Student: The target is the gamma-butyrobetaine hydroxylase-like N-terminal domain-containing protein from Planctomycetia.

Target sequence: MTPADIQADRPNRTLKIEWSDGQTGSVDFWSLRVSCRCARCISEHTDERILNPDDVPRDVSIDSMELVGGYAIKIRWTDGHDTGLYTWEHLREATIAG

Starting minibinder: DMREKEKYFKYLVRRFRKAAERTVKKYGADLDQMRITISLFENYLREALNQGASKKEMKKLFDKFLNKYISKASQ

Structure prediction before any mutation:
């Protein structure tokens, strides 16, 4: 399942995705940021979250986004975090299941 | 001919990028949004080509994606 459209709604701090199956969904920036699965946020050894959500500003926003290899987007956040790779599976869970 | 379709694919991607850049200049739209939209179009068009799409079908995808983008960018 792949995105047909991805929109960063910065005034509302929401990422909105239209999916190839016609479903649409959204996730707020803060929730997406704290769900990051990179090695700085999740331990490769224990699978426990290293990131303290309280260290992420509630008004965190997206500085930039770019597609990676047709399977993910890389997001640079205004809190300086730029190692976040968000796969379509991750984004689907965040925007549809939530 | 696959070589001819590949040339057309590349042509449509270049046309889309140029049209998207003009749209940003016209409406002051988000550059990150522009880059994402161009990449999504290219991926969709590549998949369509891999599944045997004709030049006509590829052009229909081009028109659909571009019209949607311009409509959203002009809001």
């Amino acid at each position: 399942m792949t995105p047909a459209d991805i929109q960063a709604d910065r005034p509302n701090r929401t990422l909105k995705i239209e999916w190839s199956d016609g479903q649409t969904g959204s996730v707020d920036f803060w929730s997406l940021r704290v769900s990051c699965r990179c090695a700085r946020c999740i331990s490769e050894h224990t699978d426990e979250r290293i990131l303290n959500p309280d260290d992420v500003p509630r008004d965190v926003s997206i500085d930039s986004m770019e597609l990676v290899g047709g399977y993910a987007i890389k997001i640079r956040w205004t809190d300086g975090h730029d190692t976040g790779l968000y796969t379509w599976e991750h984004l689907r869970e965040a925007t549809i299941a939530g | 001919d696959m070589r001819e379709k590949e040339k057309y694919f590349k042509y449509l991607v270049r046309r889309f990028r140029k049209a998207a850049e003009r749209t940003v200049k016209k409406y002051g739209a988000d550059l990150d949004q522009m880059r994402i939209t161009i990449s999504l179009f290219e991926n969709y068009l590549r998949e369509a080509l891999n599944q045997g799409a004709s030049k006509k079908e590829m052009k229909k995808l081009f028109d659909k994606f571009l019209n949607k983008y311009i409509s959203k960018a002009s809001q």

Tutor: All structures here are modelled and all binding outcomes predicted from them, not measured.

Student: What does Asp32Gln do in the binder's second helix?

Tutor: It is predicted to leave binding about the same. Asp32 forms a salt bridge with target Arg10 and rests against target Ser64. Neutral glutamine gives up the bridge, keeps the Ser64 contact and hydrogen-bonds to the backbone of target Met65, which may compensate. Binder Ile36 and Tyr44 lose touch with target Ile6 and Pro3, respectively. The starting design remains the parent, on which variants are built until one surpasses it.

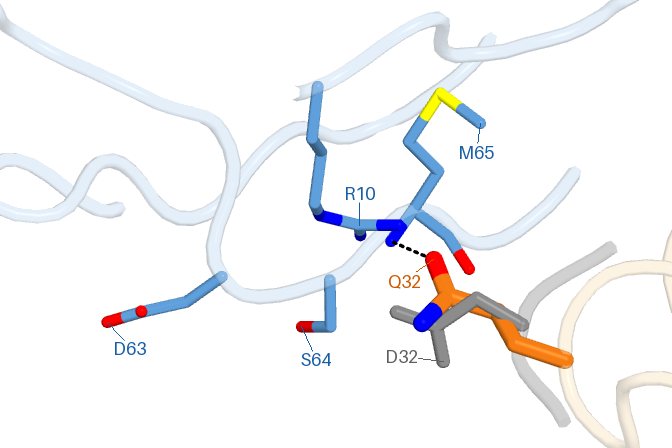
Asp32Gln, with the old side chain gray, the new one orange, and target Arg10, Asp63, Ser64 and Met65 blue. Here and below, any dashes link polar atoms that lie close in one sampled model; some don't hold up in repeat predictions, and the text doesn't count them.

Student: How about Ile36Asp/Lys72Asn?

Tutor: That pair is expected to reduce affinity. In the parent, Ile36 on helix 2 nestles among target Ile6, Met65, Glu66 and Leu67, while Lys72 on helix 3 pairs with target Asp5. The variant has no reliable bound model. Burying a charge in that largely hydrophobic patch is probably costly, though either edit could contribute.

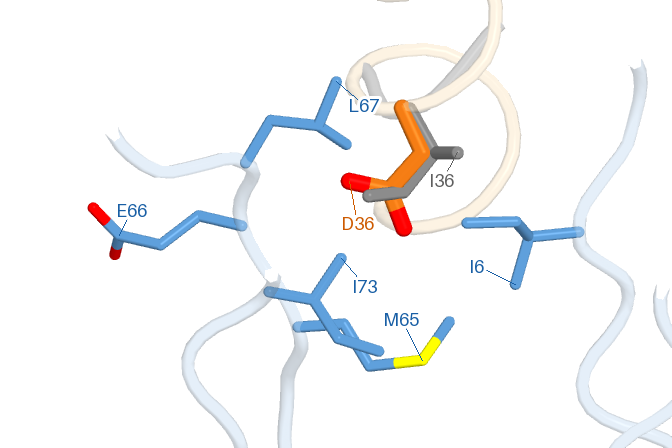
Ile36Asp overlaid on the parent's pose, near target Ile6, Met65, Glu66 and Leu67.

Student: And Lys68Ala, on helix 3?

Tutor: Predicted affinity hardly changes. Alanine removes the salt bridge to target Glu18 and finds no lasting contact of its own, and binder Ile36 slips away from target Ile6. The bridge appears dispensable here.

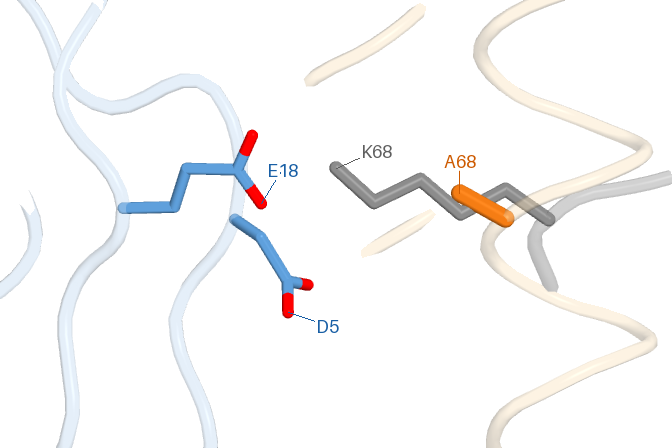
Lys68Ala with target Asp5 and Glu18.

Student: What happens with Asp32Asn/Leu40Ala?

Tutor: This variant is predicted to impair binding, and its placement on the target is uncertain. The parent's Leu40, on helix 2, lies against target Pro3, Asp5, Ile6 and Leu67, where alanine could leave a gap. Asparagine removes the charge facing target Arg10, but glutamine is tolerated there, so I suspect the missing leucine more.

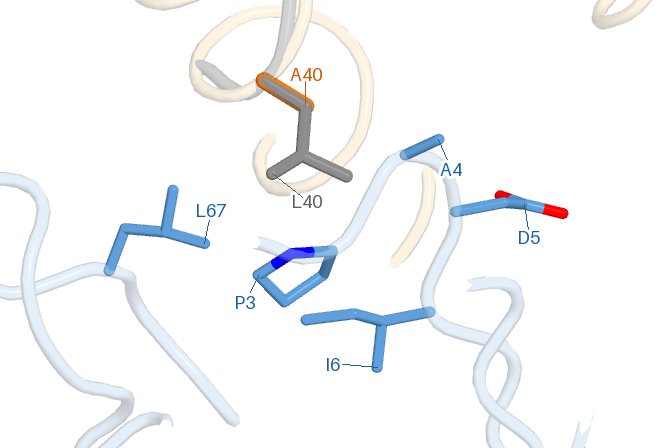
Leu40Ala overlaid on the parent's pose, near target Pro3, Asp5, Ile6 and Leu67.

Student: What about Ile36Trp?

Tutor: Binding is expected to stay much as it is. Tryptophan touches the same target residues as isoleucine. Around it, binder Leu40, Asn43 and Tyr44 gain contacts with target Ala4, Gly70 and Thr2, respectively, while binder Asp30, Asp32 and Gln33 lose their links to target Arg10, Ser64 and the Ile6 backbone. The patch seems to accept a bigger hydrophobic group, with gains and losses cancelling.

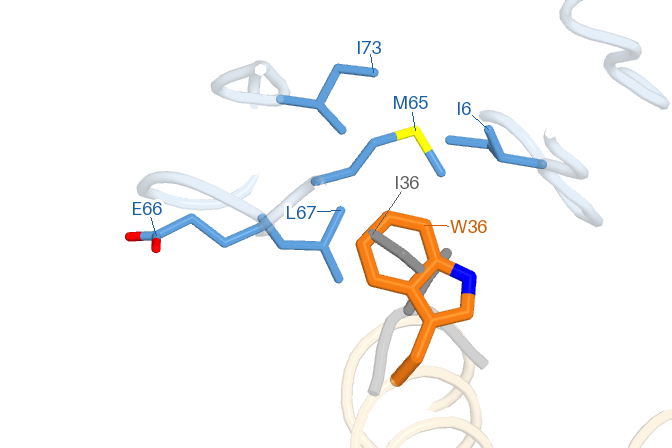
Ile36Trp among target Ile6, Met65, Glu66, Leu67 and Ile73.

Student: How does Asp32Lys/Leu40Trp fare?

Tutor: The edits are expected to reduce affinity. With no trustworthy bound structure, I can only reason from the parent: lysine puts a positive charge beside target Arg10, and tryptophan may crowd the space leucine fills by target Ile6 and Leu67. Their effects can't be separated.

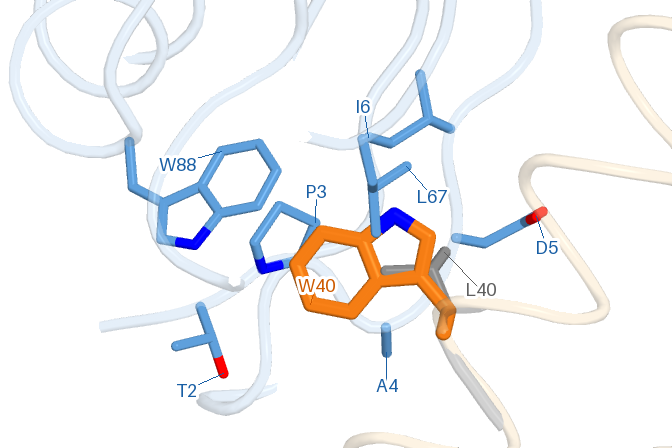
Leu40Trp overlaid on the parent's pose, near target Pro3, Ile6, Leu67 and Trp88.

Student: And Leu40Tyr/Tyr44Val?

Tutor: They are predicted to impair binding, and no dependable pose emerges. The parent's Tyr44, a helical turn beyond Leu40, covers target Pro3 and Ala4. Valine may fall short of them, while tyrosine at binder position 40 brings a rigid ring and a hydroxyl to a site that accommodates leucine.

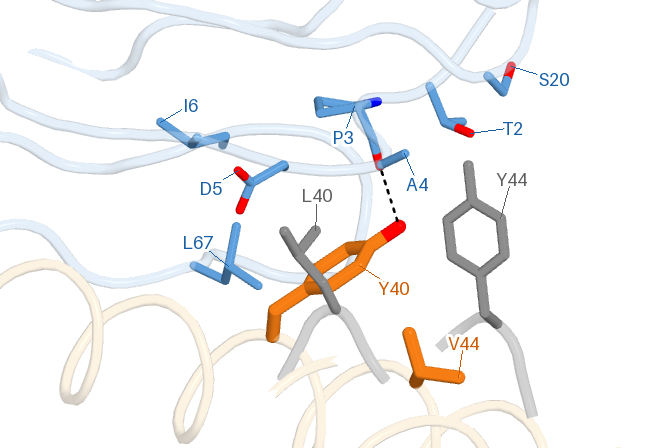
Leu40Tyr/Tyr44Val with target Pro3, Ala4, Asp5, Ile6 and Leu67.

Student: What does Ile36Asn do alone?

Tutor: It is expected to reduce affinity. Isoleucine's packing around target Met65 and Leu67 gives way to an unresolved arrangement. Since tryptophan is tolerated, whereas the asparagine and aspartate variants fall behind, this position probably needs hydrophobic bulk.

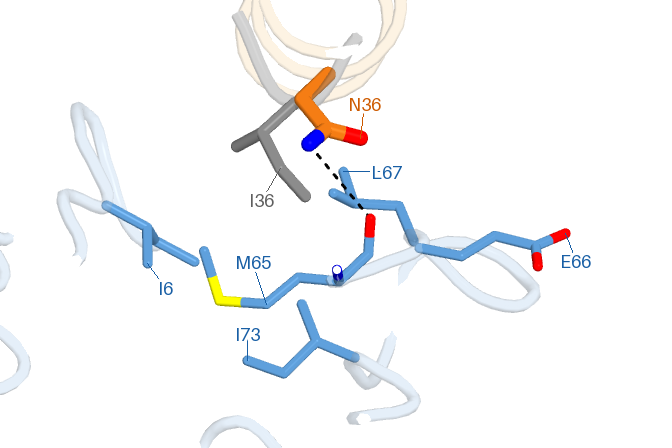
Ile36Asn with target Ile6, Met65, Glu66, Leu67 and Ile73.

Student: What about Asp30Trp/Tyr44Asn?

Tutor: This variant is predicted to improve binding greatly, and it becomes the parent. At position 30, in a binder loop, a salt bridge to target Arg10 is replaced by tryptophan lying against that arginine. Asn44 only grazes target Pro3 and Ala4, which tyrosine covered. Aromatic rings can stack favorably on arginine, so Trp30 is the more plausible source of the gain, but the edits come together.

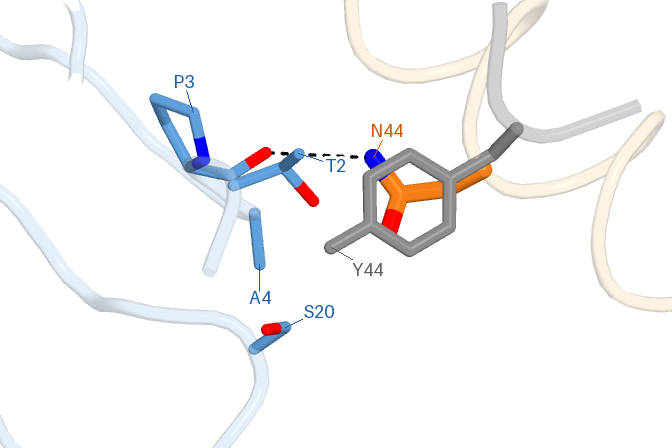
Tyr44Asn with target Thr2, Pro3, Ala4 and Ser20.

Student: How does Trp30Ser/Ser54Thr compare with that parent?

Tutor: It is expected to reduce affinity sharply. Ser30 makes no lasting contact where tryptophan met target Arg10, and binder Gln33 loses the parent's hydrogen bond to the backbone of target Ala8. Binder loop position 54 has no stable target contact with either side chain, which points toward Trp30 without isolating it.

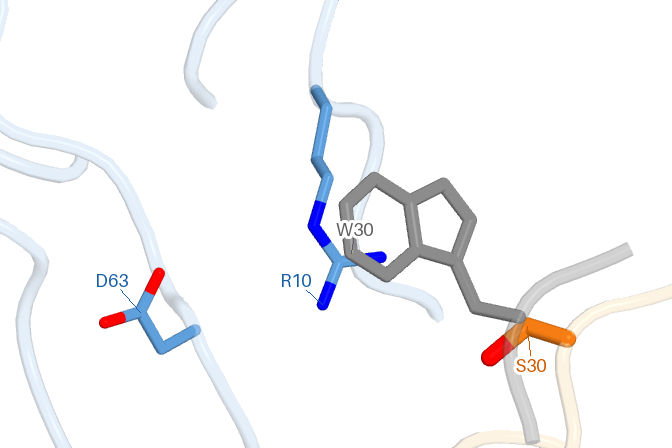
Trp30Ser with target Arg10 and Asp63.

Student: And Leu40His/Lys68Tyr?

Tutor: Together they are predicted to impair binding severely. In this parent, Leu40 touches target Asp5, Ile6 and Leu67, and Lys68 leans on target Asp5 while pairing with target Glu18. The variant's contacts can't be assigned with confidence. Histidine may be too polar for leucine's site, though the tyrosine could also interfere.

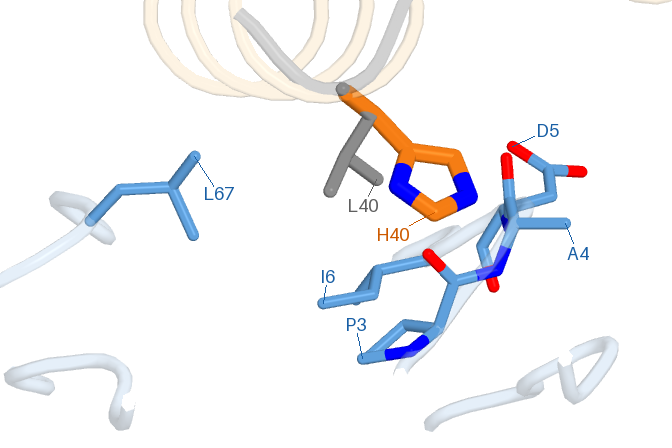
Leu40His overlaid on the parent's pose, near target Asp5, Ile6 and Leu67.

Student: What comes of Asp32Ser/Gln33Thr?

Tutor: Expected affinity is greatly reduced, and no convincing complex is modelled. The parent's Asp32 engages target Arg10, Ser64 and the Met65 backbone. Beside it on helix 2, Gln33 hydrogen-bonds to the backbone of target Ile6 and Ala8 and touches target Gln7. Serine and threonine are polar too, but may lack the reach.

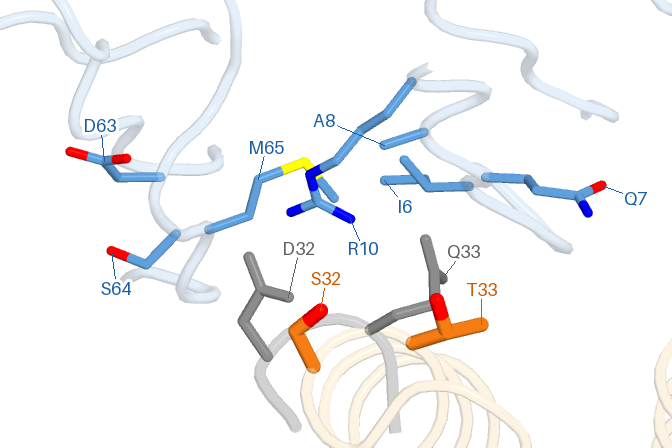
Asp32Ser/Gln33Thr with target Ile6, Gln7, Ala8, Arg10, Ser64 and Met65.

Student: How about Leu40Arg/Lys68Ala?

Tutor: That variant is predicted to impair binding markedly, with no reliable pose. Alanine cannot keep the bridge to target Glu18, but that edit alone makes little difference in the starting design. The likelier cause is arginine bringing a charge to where leucine meets target Ile6 and Leu67.

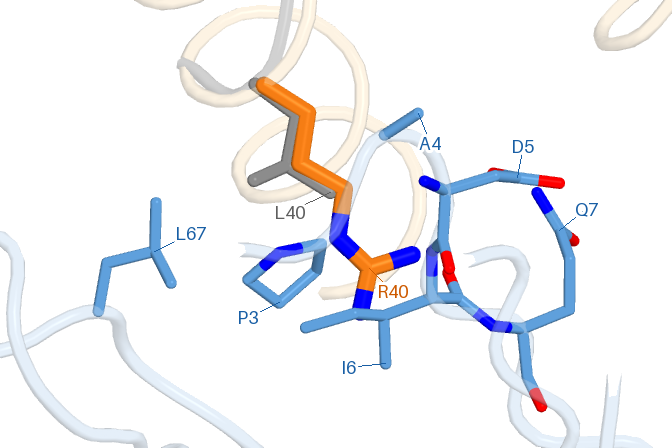
Leu40Arg overlaid on the parent's pose, near target Asp5, Ile6, Gln7 and Leu67.

Student: What does Ser39Gly do on helix 2?

Tutor: It is expected to enhance affinity and is carried forward. Serine sits against target Leu67, whereas glycine scarcely brushes it. The contacts don't explain the gain, and glycine usually destabilizes helices. Removing a hydroxyl beside a hydrophobic side chain might help, but that is speculation.

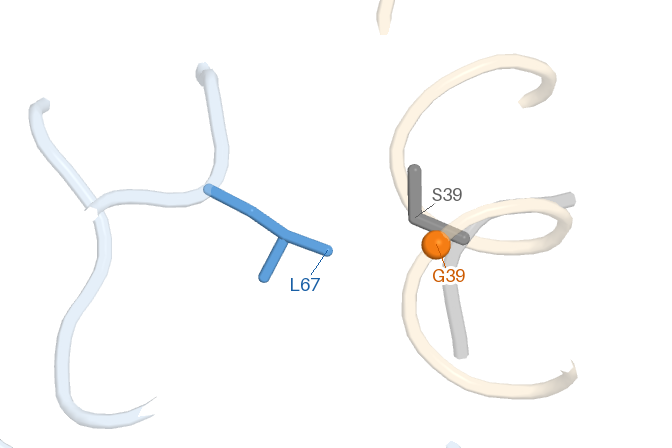
Ser39Gly beside target Leu67.

Student: And Gln33Phe/Lys72Asn?

Tutor: The pair is predicted to impair binding substantially. Both new side chains still touch target Gln7, but the backbone hydrogen bonds to target Ile6 and Ala8 disappear, as does the salt bridge to target Asp5. Binder Asp32 also loses its bridge to target Arg10, and binder Leu40 leaves target Leu67, although binder Ile36 picks up target Ile6. Phenylalanine's inability to form glutamine's bonds is a plausible cause, but neither edit is isolated.

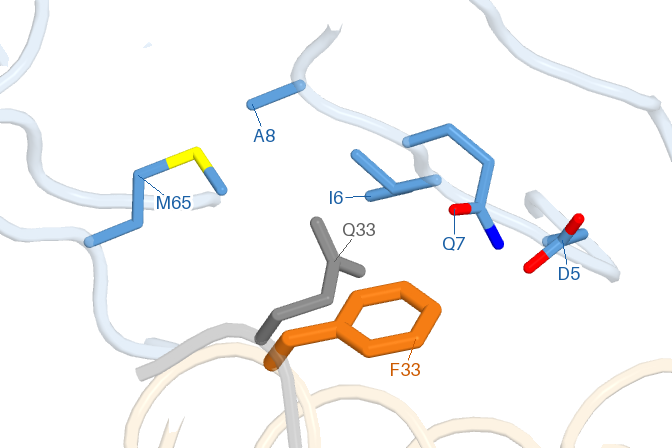
Gln33Phe with target Asp5, Ile6, Gln7, Ala8 and Met65.

Student: What about Gln33Met by itself?

Tutor: It is expected to reduce affinity greatly. Methionine is similar in length to glutamine and lies against target Gln7 and Met65, but the bonds to the backbone of target Ile6 and Ala8 are gone. This suggests that packing cannot replace the amide, which both donates and accepts hydrogen bonds and so suits an exposed strand edge.

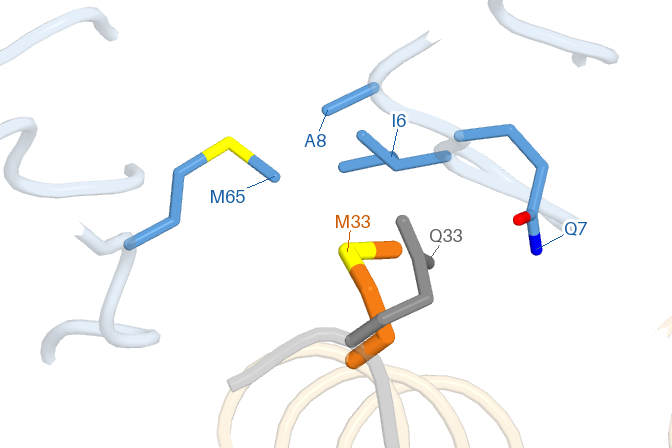
Gln33Met with target Ile6, Gln7, Ala8 and Met65.

Student: How does Lys64Asn/Lys72Phe fare, on helix 3?

Tutor: It is predicted to improve binding and becomes the parent. Phe72 gives up lysine's bridge to target Asp5, stays against target Gln7 and reaches target Asp9. Binder position 64 has no lasting target contact before or after.

Elsewhere, binder Trp30 gains target Ile62 and Met65, and binder Gln33 shifts its packing from target Gln7 to Met65. Binder Asp32 loses its bridge to target Arg10, and binder Lys68 its contact with target Asp5. Broader packing may outweigh the lost charge pairs, though Phe72 can't be given sole credit.

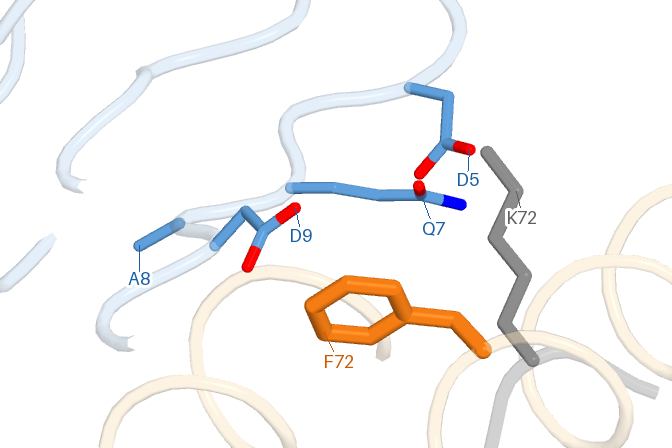
Lys72Phe with target Asp5, Gln7, Ala8 and Asp9.

Student: And Glu47Ala, on helix 2?

Tutor: Predicted binding is essentially unchanged, so the parent stays. Neither glutamate nor alanine holds a contact with the target, which probably explains the indifference.

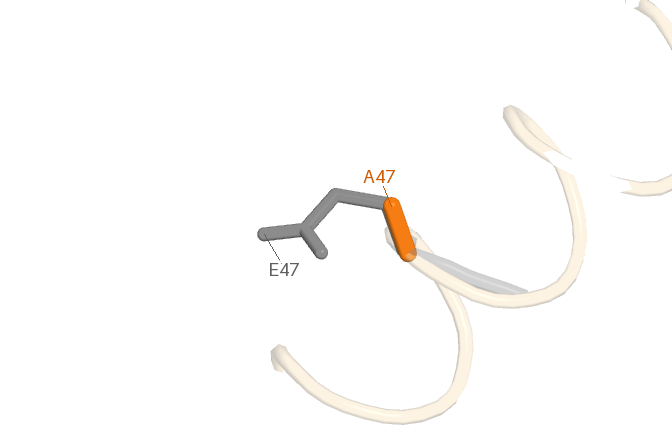
Glu47Ala, with no target residue near enough to be drawn.

Student: Which design ranks highest overall?

Tutor: The one carrying Asp30Trp/Ser39Gly/Tyr44Asn/Lys64Asn/Lys72Phe. These edits are expected to enhance affinity greatly over the start, and the interface is modelled with confidence.

Its sequence: DMREKEKYFKYLVRRFRKAAERTVKKYGAWLDQMRITIGLFENNLREALNQGASKKEMKKLFDNFLNKYISFASQ

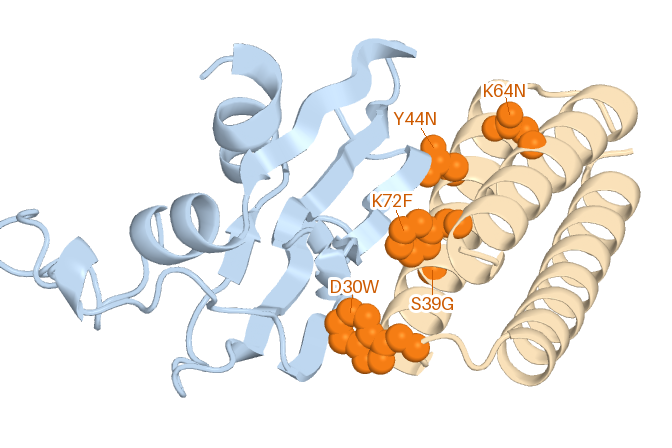
The whole final complex, with the target pale blue, the binder pale orange and side chains that differ from the start as orange spheres.

Student: So what does this target want from a binder?

Tutor: The predictions favor hydrophobic packing combined with hydrogen bonds to the target's backbone. On binder helix 2, that means glutamine at 33 for the backbone of target Ile6 and Ala8, a sizeable hydrophobic residue at 36 against target Met65, Glu66 and Leu67, and leucine at 40 against target Asp5, Ile6 and Leu67. Every variant replacing that leucine falls behind, although each carries another edit too.

Around this core, the favored design has aromatic residues, each introduced in a paired edit: Trp30 against target Arg10, Ile62 and Met65, and Phe72 against target Gln7 and Asp9. Glycine is preferred to serine at binder position 39. Binder Asp32 and Asn44 bond to the backbone of target Met65 and Pro3, respectively, and binder Phe65 rests on target Ala4. Individual salt bridges, including the one from binder Lys68 to target Glu18, seem less important.

The predictions argue against losing the amide at binder position 33 or putting a small polar residue at 36. With less certainty, they also disfavor shrinking Trp30, or trading Leu40 for something much smaller, aromatic or charged.